Editing an antibody Fv against a Pseudomonas DUF1643 protein

The target is a DUF1643 domain-containing protein from Pseudomonas: MTAIISECGTYRYQLTRPGDMHADKGAALFLMLNPSTADATLDDPTIRRCRAFARAWGCNGITVANLYALRATNPADLWKSFDPVGPENDQYLRHLAREHTDVVCAWGANAQAERAEIVTRLLLGAGARLWCLGTTKDGHPRHPLYVRGDHPLLRWPEVTP

The starting binder is an antibody Fv with heavy and light variable domains: VH: EVQLVQSGAEVKKPGESLKISCKGSGYIFDDYFIGWVRQMPGKGLEWMGDIFPARSFIYYSEKFKVQVTISADKSISTAYLQWSSLKASDTAMYYCARSKTDTFGHLAYWGQGTLVTVSS VL: DIVMTQTPLSLSVTPGQPASISCRSSQSLDEPGSDSELHWYLQKPGQSPQLLIYEISNRFEGVPDRFSGSGSGTDFTLKISRVEAEDVGVYYCMQSSGETLTFGQGTKVEIK

This is the structural model for those sequences.
Amino acid sequence: MTAIISECGTYRYQLTRPGDMHADKGAALFLMLNPSTADATLDDPTIRRCRAFARAWGCNGITVANLYALRATNPADLWKSFDPVGPENDQYLRHLAREHTDVVCAWGANAQAERAEIVTRLLLGAGARLWCLGTTKDGHPRHPLYVRGDHPLLRWPEVTP
Amino acid sequence: EVQLVQSGAEVKKPGESLKISCKGSGYIFDDYFIGWVRQMPGKGLEWMGDIFPARSFIYYSEKFKVQVTISADKSISTAYLQWSSLKASDTAMYYCARSKTDTFGHLAYWGQGTLVTVSS
Amino acid sequence: DIVMTQTPLSLSVTPGQPASISCRSSQSLDEPGSDSELHWYLQKPGQSPQLLIYEISNRFEGVPDRFSGSGSGTDFTLKISRVEAEDVGVYYCMQSSGETLTFGQGTKVEIK
């Protein structure tokens, strides 16, 4: 279990959780909205859900990164911050995209479209393939808490003819 | 044992504000969705919206999106439904309900209901 | 929003006889790898609603096995194999696709 947290404690750029089986694949990379838990060693329902998906896929644990690195329990607090993204977040996102090749996008309905588009282009530019667990009404990748544990991975964004 | 206990009946006049409550016990409050459901006199059930308290994820039915505010206070395991200005058409029974699991989709455990009467 | 339409709206049943309630959605509730975003509730006279069947066919805690659900796509059915006096009330279907929930208009079941 590891976390990359800024010196001031304001931002969390990365979180990892180990697998608990003999898995042949590496960790699954989830791209979420923002960090919620102050205790980096406790799993909240979202992290438990992501670990369950990764286990079902045969992955060796999870890595979590975020559209916004600001640690905030309530997503509304993101919009009250001067810099919810965090000064190093995009560099961590680019590095993780190169490392993992596959990214499960699951940030939910609370994301701002402009930030989601910027990150999507950043990840594709780094050579990643993007996946989701379905999309919201406005086209955002669904959050894991809104999806059954057996939902298939879908390529995302969908290519329209 | 999961229990949802709602605040008592309210009699109000049009234009007044109101905040009704739903206190959860017997489970980890923060980790489950709480939904609000309206039932007008003699009518069926209408979902108004819900909240996931751990993250304050809130989603409203389009019909109710600008009419009510849903919130929660995790420190006292309580969800709220609030009006800034009541109308006579808000006269109804209001239920809170908790999801079956920590995932969205089911309204498995229900409060006893709060009757709100708005009359001139 | 997805519209849920129940038929019949009212049903009078002789005790011991079967009853069947239909629920139709305005769009398919089927999704790849996603099961069964359709649930059934009973509201007995003067009581809060109670969950009967979740995800099309699973009986909730304490629900007798005379209740069963089935269906797919846009068409769903709740069946009561033998109606008892305690089954009187209003039955609702509900869908939970995406981030929204929608109830049907209800079916009142009475004993004749």
């Amino acid at each position: 279990m590891t976390a990359i947290i800024s010196e001031c404690g304001t931002y969390r750029y990365q979180l990892t959780r180990p697998g608990d089986m003999h898995a042949d694949k590496g960790a699954a990379l989830f791209l979420m909205l923002n960090p919620s838990t102050a205790d980096a060693t406790l799993d909240d329902p979202t992290i438990r859900r992501c670990r369950a998906f990764a286990r079902a896929w045969g992955c060796n644990g999870i890595t979590v990164a975020n559209l916004y690195a600001l640690r905030a329990t309530n997503p509304a607090d993101l919009w009250k911050s001067f810099d919810p993204v965090g000064p190093e977040n995009d560099q961590y996102l680019r590095h993780l995209a190169r490392e993992h090749t596959d990214v499960v996008c699951a940030w939910g309905a609370n994301a701002q479209a402009e930030r989601a588009e910027i990150v999507t282009r950043l990840l594709l530019g780094a050579g990643a393939r993007l996946w989701c667990l379905g999309t919201t009404k406005d086209g955002h990748p669904r959050h894991p808490l809104y999806v059954r544990g057996d939902h298939p991975l879908l390529r995302w964004p969908e290519v329209t003819p | 044992e999961v229990q949802l206990v709602q605040s008592g009946a309210e009699v109000k006049k049009p234009g007044e504000s109101l905040k009704i409550s739903c206190k959860g016990s017997g489970y980890i409050f923060d980790d489950y969705f709480i939904g609000w459901v309206r039932q007008m006199p003699g009518k069926g059930l209408e979902w108004m919206g819900d909240i996931f308290p751990a993250r304050s994820f809130i989603y409203y039915s389009e019909k109710f999106k600008v009419q009510v505010t849903i919130s929660a206070d995790k420190s006292i395991s309580t969800a709220y439904l609030q009006w800034s200005s009541l109308k006579a058409s808000d006269t109804a029974m209001y239920y809170c309900a908790r999801s079956k699991t920590d995932t969205f989709g089911h309204l498995a455990y229900w409060g006893q209901g709060t009757l709100v009467t708005v009359s001139s | 929003d997805i519209v849920m339409t129940q038929t019949p709206l009212s049903l009078s049943v002789t005790p011991g006889q079967p009853a069947s309630i239909s629920c139709r959605s305005s769009q398919s509730l089927d999704e790849p790898g996603s099961d069964s975003e359709l649930h059934w509730y009973l509201q007995k006279p003067g009581q809060s609603p109670q969950l009967l069947i979740y995800e099309i066919s699973n009986r909730f805690e304490g629900v007798p096995d005379r209740f069963s659900g089935s269906g797919s796509g846009t068409d769903f059915t709740l069946k009561i194999s033998r109606v008892e006096a305690e089954d009187v009330g209003v039955y609702y279907c509900m869908q939970s696709s995406g981030e929204t929930l929608t109830f049907g208009q209800g079916t009142k079941v009475e004993i004749k």

The site consists mostly of target loops, including a stretch bearing Arg142, His143, Leu145, Tyr146 and Arg148 and a polar patch around Asn34 and Thr73. Target helices contribute Pro45, Arg48 and Pro75.

Binder residues are marked heavy or light, and numbering runs sequentially along each chain. Each trial edits the incumbent, the best design so far. All structures and binding outcomes here are computed predictions, not experimental findings.

1. Q: Does changing light glutamate 99 to histidine help or hurt?

A: It hurts predicted binding, and the starting design remains the incumbent. Light Glu99, in CDR-L3, rests against target Thr136 and Tyr146. The variant cannot be placed reliably on the target, so its contacts are unknown, but an acid plausibly suits the neighbourhood of target Arg142 better than a mostly neutral ring.

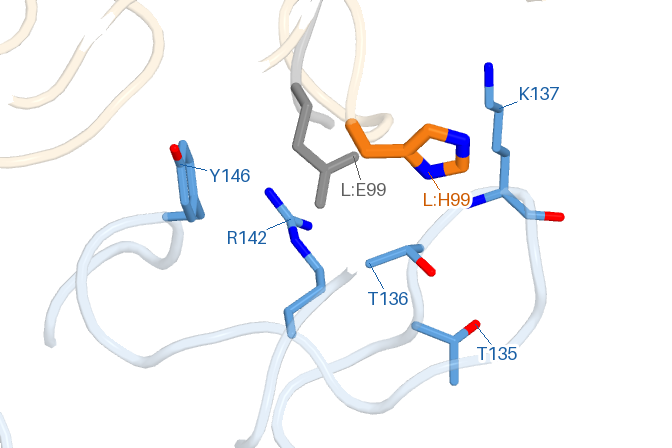
Light glutamate 99 to histidine near target Thr136, Arg142 and Tyr146, with the old side chain gray, the new one orange and target residues blue. These views use one predicted model apiece and draw its polar contacts as dashes; a bond that most other predictions lack is treated as absent in the text.

2. Q: Is a variant with heavy aspartate 31 to leucine, heavy serine 56 to glycine and heavy aspartate 102 to serine worse at binding than the incumbent?

A: Yes, it is predicted to be far worse and is set aside. In the incumbent, heavy Asp31 in CDR-H1 lies against target Pro45 and forms a salt bridge with target Arg48, while heavy Asp102 in CDR-H3 grazes both. Heavy Ser56 in CDR-H2 touches target Asn74. The variant has no dependable pose. Removing acids beside an arginine is a likely cause, though no edit is tested alone.

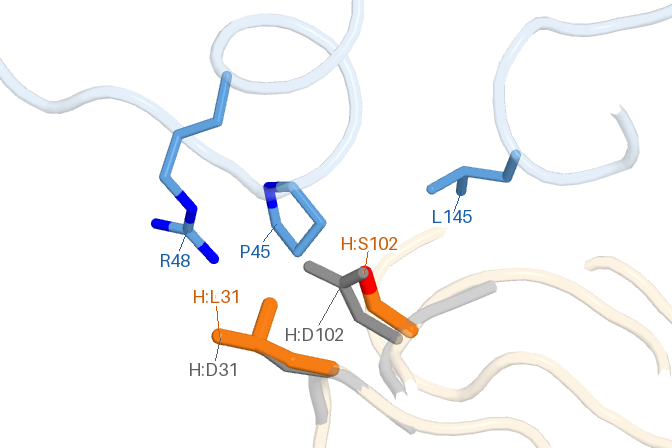
Heavy aspartate 31 to leucine and heavy aspartate 102 to serine, overlaid on the earlier design's pose beside target Pro45, Arg48 and Leu145.

3. Q: Would swapping the incumbent for a variant with heavy arginine 55 to glutamate improve binding?

A: No, the prediction is a large setback, and the incumbent stays. Heavy Arg55, in CDR-H2, hydrogen-bonds to target Asn34 and the backbone of target Thr73, and leans on target Ser36. Glutamate is shorter and cannot donate such bonds, which may be why no convincing bound arrangement emerges.

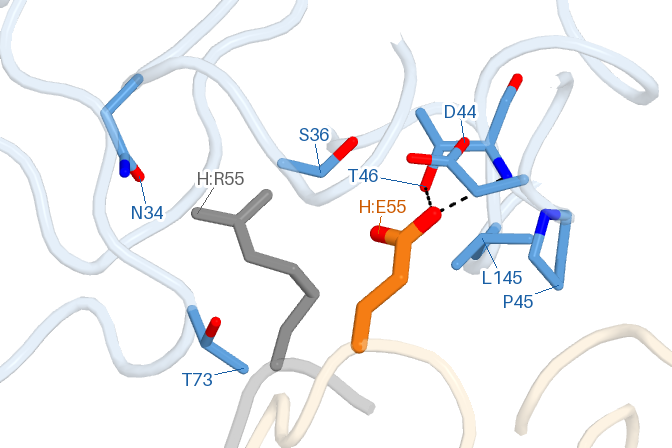
Heavy arginine 55 to glutamate among target Asn34, Ser36, Asp44 and Thr73.

4. Q: Does a variant with heavy alanine 54 to leucine retain less affinity than the incumbent?

A: No, it is predicted to hold more and becomes the incumbent. Heavy Ala54, in CDR-H2, only brushes target Thr73, whereas leucine also reaches lightly to target Asp44 and Pro45. Elsewhere, heavy Asp102 gains a salt bridge with target Arg48, and heavy Ser56 eases away from target Asn74. The benefit may come from filling space at the edge or from a small resettling of the interface.

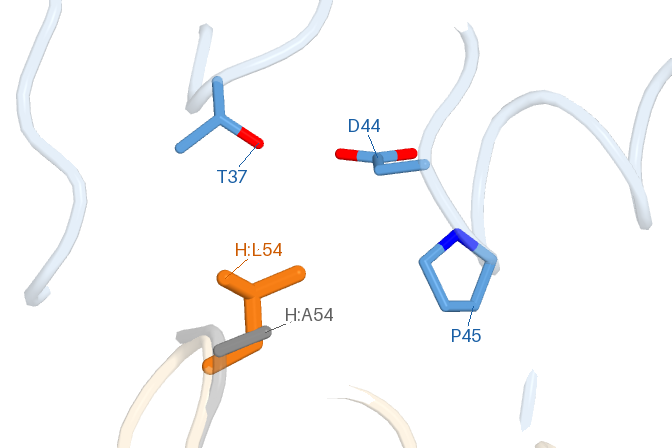
Heavy alanine 54 to leucine beside target Thr37, Asp44 and Pro45.

5. Q: What happens to binding with heavy aspartate 30 to alanine, heavy aspartate 102 to glutamate and heavy histidine 106 to glutamate?

A: Binding is expected to improve, and all three edits carry forward. Heavy Glu102 keeps the aspartate's contact with target Pro45 and its salt bridge to target Arg48. Heavy positions 30 in CDR-H1 and 106 in CDR-H3 make no lasting target contact before or after, and light Asp35 comes near the like-charged target Asp150. The longer acid might reach the arginine more comfortably, but the contacts do not explain the gain or single out an edit.

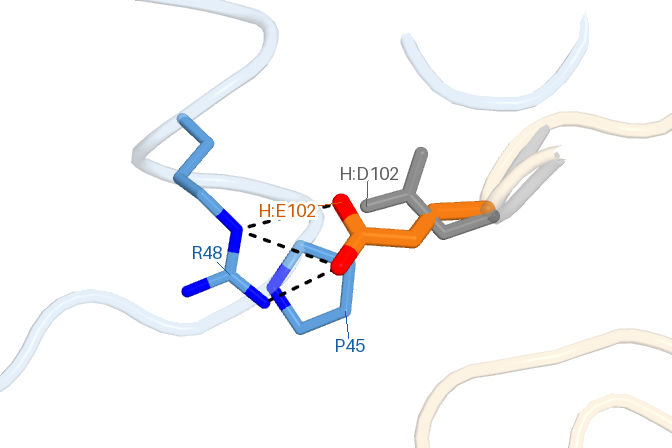
Heavy aspartate 102 to glutamate with target Pro45 and Arg48.

6. Q: Does changing heavy phenylalanine 57 to leucine sacrifice binding strength?

A: Yes, modelled strength falls, and the edit is dropped. Heavy Phe57, in CDR-H2, spans target Pro75 and His143, while leucine reaches only the histidine. The broad ring seems to matter, since the variant loses even though heavy Arg55 gains a hydrogen bond to the backbone of target Asn34 and light Asp35 leaves target Asp150.

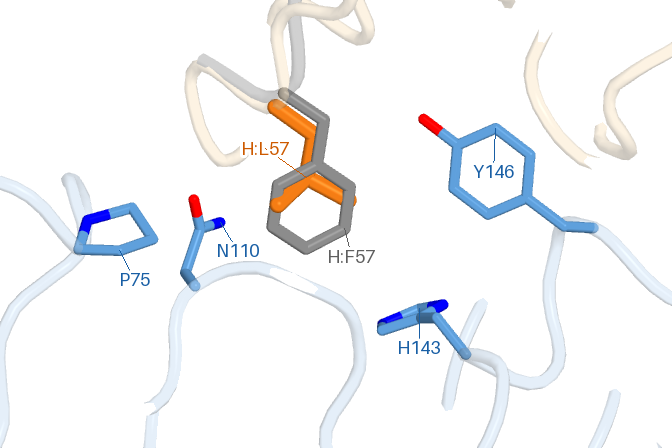
Heavy phenylalanine 57 to leucine near target Pro75, His143 and Tyr146.

7. Q: Does pairing heavy arginine 55 to glutamate with light aspartate 35 to glutamate help or hurt?

A: It hurts computed binding, and neither edit is kept. Heavy Glu55 trades the arginine's hydrogen bonds for one to target Thr46 and sits near the negative target Asp44, while heavy Phe57 loses target Pro75. In CDR-L1, light Glu35 keeps a backbone hydrogen bond to target Arg148 and adds packing and a salt bridge there. Given trial 3, the heavy edit probably outweighs anything the light edit offers.

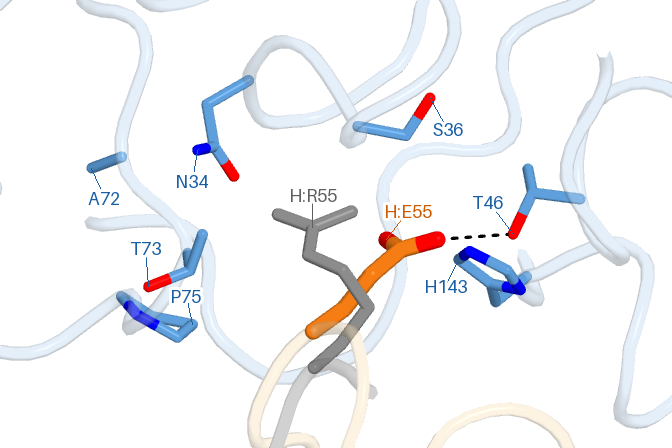
Heavy arginine 55 to glutamate with target Asn34, Thr46, Thr73 and Pro75.

8. Q: Is a variant with light serine 36 to tyrosine and light serine 96 to lysine worse at binding than the incumbent?

A: No, it is predicted to be better and takes over as incumbent. Light Ser96, in CDR-L3, has no steady target partner, but lysine is long enough to hydrogen-bond to the backbone of target Tyr146. Light Tyr36, like the serine, only skims target Arg148.

The surrounding CDR-L1 contacts also shift. The backbones of light Gly33 and Ser34 bond to target His151 and Arg148 respectively, and light Asp35 leaves target Asp150 for a salt bridge with target Arg142. These gains plausibly outweigh lost packing on target Asp44 and Pro152, though the two edits cannot be credited separately.

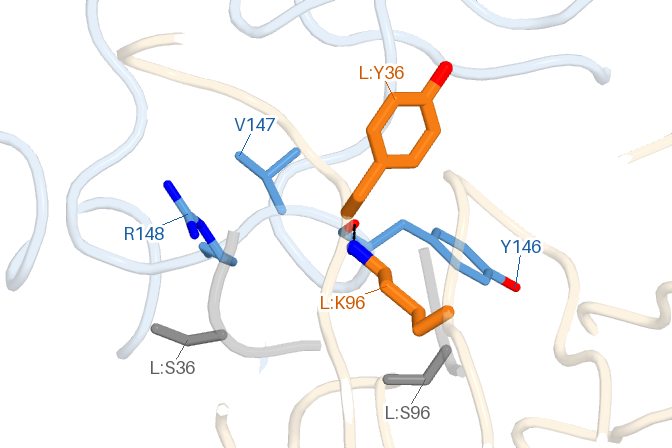
Light serine 96 to lysine and light serine 36 to tyrosine beside target Tyr146, Val147 and Arg148.

9. Q: Would swapping the incumbent for a variant with heavy leucine 54 to histidine improve binding?

A: No, it is predicted to be a lateral change, so leucine stays. Histidine replaces glancing contacts with a hydrogen bond to target Thr37 and packing against target Asp44, and heavy Tyr59 picks up target Ala109. The cost of stripping water from a polar ring may cancel these gains.

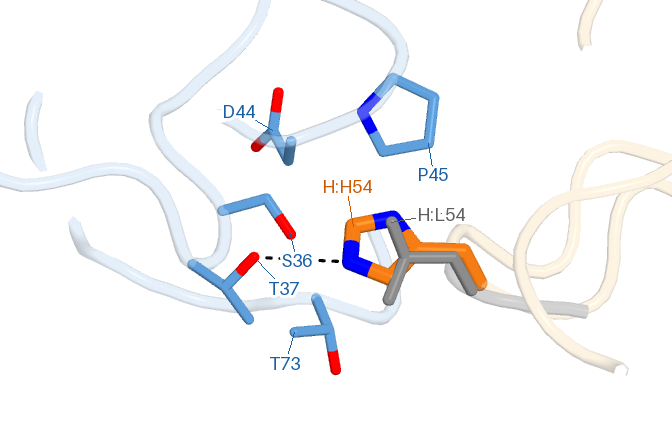
Heavy leucine 54 to histidine near target Thr37, Asp44, Pro45 and Thr73.

10. Q: Does a variant with heavy tyrosine 59 to leucine, heavy phenylalanine 104 to tyrosine and light glutamate 99 to glycine retain less affinity than the incumbent?

A: Yes, its computed affinity is lower, and it is set aside. Heavy positions 59 in CDR-H2 and 104 in CDR-H3 still press on target Tyr146, and the latter keeps its backbone hydrogen bond with target Leu145. Light Gly99, however, gives up the glutamate's salt bridge to target Arg142 and its packing there and on target Tyr146. Heavy Thr103 also loses target Leu145. The missing acid is a reasonable suspect, in line with trial 1, but the other edits may contribute.

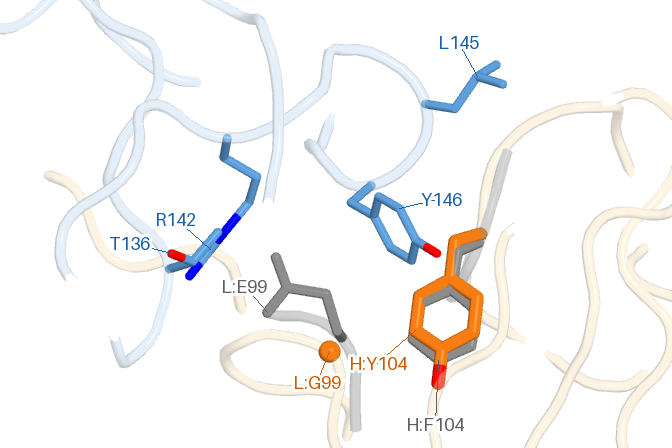
Heavy phenylalanine 104 to tyrosine and light glutamate 99 to glycine with target Arg142, Leu145 and Tyr146.

11. Q: What happens to binding with heavy glutamate 102 to tryptophan and light glutamate 99 to aspartate?

A: Binding is predicted to deteriorate sharply, so both glutamates stay. In the incumbent, heavy Glu102 pairs with target Arg48 and light Glu99 with target Arg142. The variant's placement is too uncertain to read contacts from. Tryptophan replaces charge with bulk and aspartate shortens the reach, so either salt bridge could suffer.

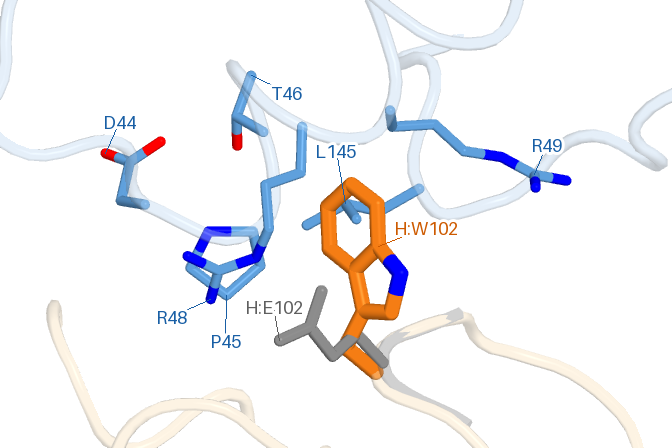
Heavy glutamate 102 to tryptophan, overlaid on the earlier design's pose near target Pro45, Arg48 and Arg49.

12. Q: Does changing heavy serine 56 to leucine sacrifice binding strength?

A: No, predicted strength is about the same, and the incumbent stands. Leucine settles against target Asn74, which serine hardly reaches, while light Asp35 loses its salt bridge with target Arg142. The changes may offset each other, or a hydrophobic contact with a polar side chain may simply add little.

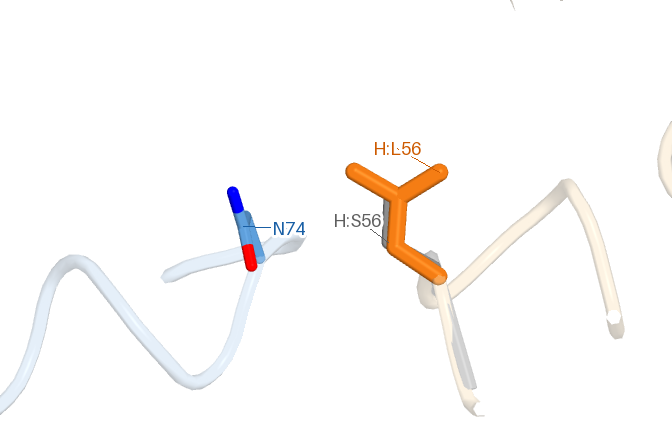
Heavy serine 56 to leucine beside target Asn74.

13. Q: Does changing heavy phenylalanine 104 to tryptophan help or hurt?

A: It hurts modelled binding, so phenylalanine stays. Tryptophan preserves the backbone hydrogen bond with target Leu145 and the contact with target Tyr146. However, light Glu99 loses its packing on target Arg142 and Tyr146, heavy Lys65 approaches the like-charged target Lys137, and CDR-L1 contacts reshuffle. The larger ring may be nudging its neighbours out of place.

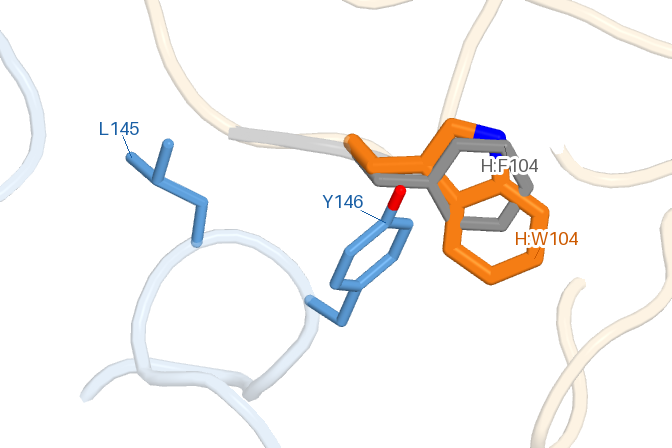
Heavy phenylalanine 104 to tryptophan with target Leu145 and Tyr146.

14. Q: Is a variant with heavy arginine 55 to histidine, light serine 34 to aspartate and light tyrosine 36 to isoleucine worse at binding than the incumbent?

A: Yes, it is predicted to be worse and is not kept. Heavy His55 touches target Ser36 and hydrogen-bonds to target Thr46, but lacks the arginine's bonds to target Asn34 and Thr73. Light Asp34 loses the backbone bond to target Arg148 and merely grazes target His151, light Ile36 makes no stable contact, and light Asp35 loses its bridge to target Arg142. Losses on both chains could contribute.

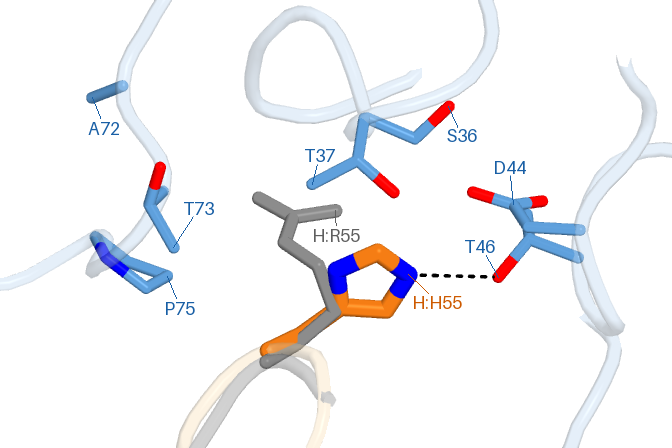
Heavy arginine 55 to histidine among target Ser36, Asp44, Thr46 and Thr73.

The overall best is the design from trial 8: VH: EVQLVQSGAEVKKPGESLKISCKGSGYIFADYFIGWVRQMPGKGLEWMGDIFPLRSFIYYSEKFKVQVTISADKSISTAYLQWSSLKASDTAMYYCARSKTETFGELAYWGQGTLVTVSS VL: DIVMTQTPLSLSVTPGQPASISCRSSQSLDEPGSDYELHWYLQKPGQSPQLLIYEISNRFEGVPDRFSGSGSGTDFTLKISRVEAEDVGVYYCMQKSGETLTFGQGTKVEIK

It carries heavy Ala30, Leu54, Glu102 and Glu106, with light Tyr36 and Lys96. It is predicted to bind far better than the start, and its interface is modelled with confidence.

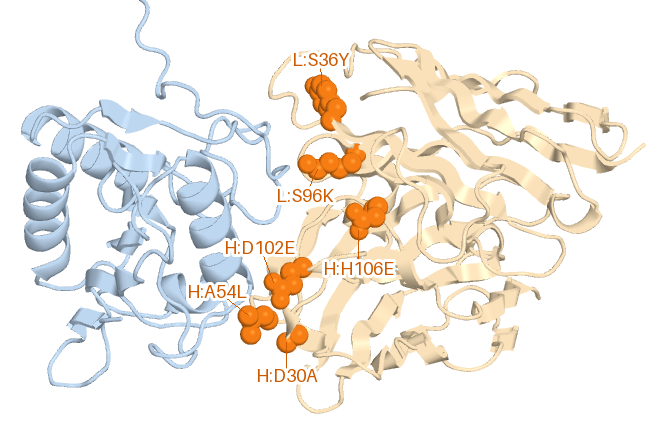
The whole final complex, with the target pale blue, the binder pale orange and side chains that differ from the start as orange spheres.

Against this target, the predictions favor aromatic packing surrounded by well-placed charges. Heavy Phe33, Phe52, Phe57, Tyr59 and Phe104 together cover target Pro45, Pro75, His143, Leu145 and Tyr146. Acids meet the target's bases: heavy Asp31 and Glu102 at target Arg48, light Asp35 and Glu99 at target Arg142, and heavy Glu62 at target Lys137.

They also favor a long hydrogen-bond donor, heavy Arg55, for target Asn34 and Thr73, and light Lys96 may serve similarly at the backbone of target Tyr146. Heavy position 54 does better with leucine than alanine and accepts histidine, while heavy position 56 takes serine or leucine. The predictions argue against replacing heavy Arg55, shrinking heavy Phe57 to leucine, enlarging heavy Phe104 to tryptophan, or removing the acids that face target Arg48 and Arg142.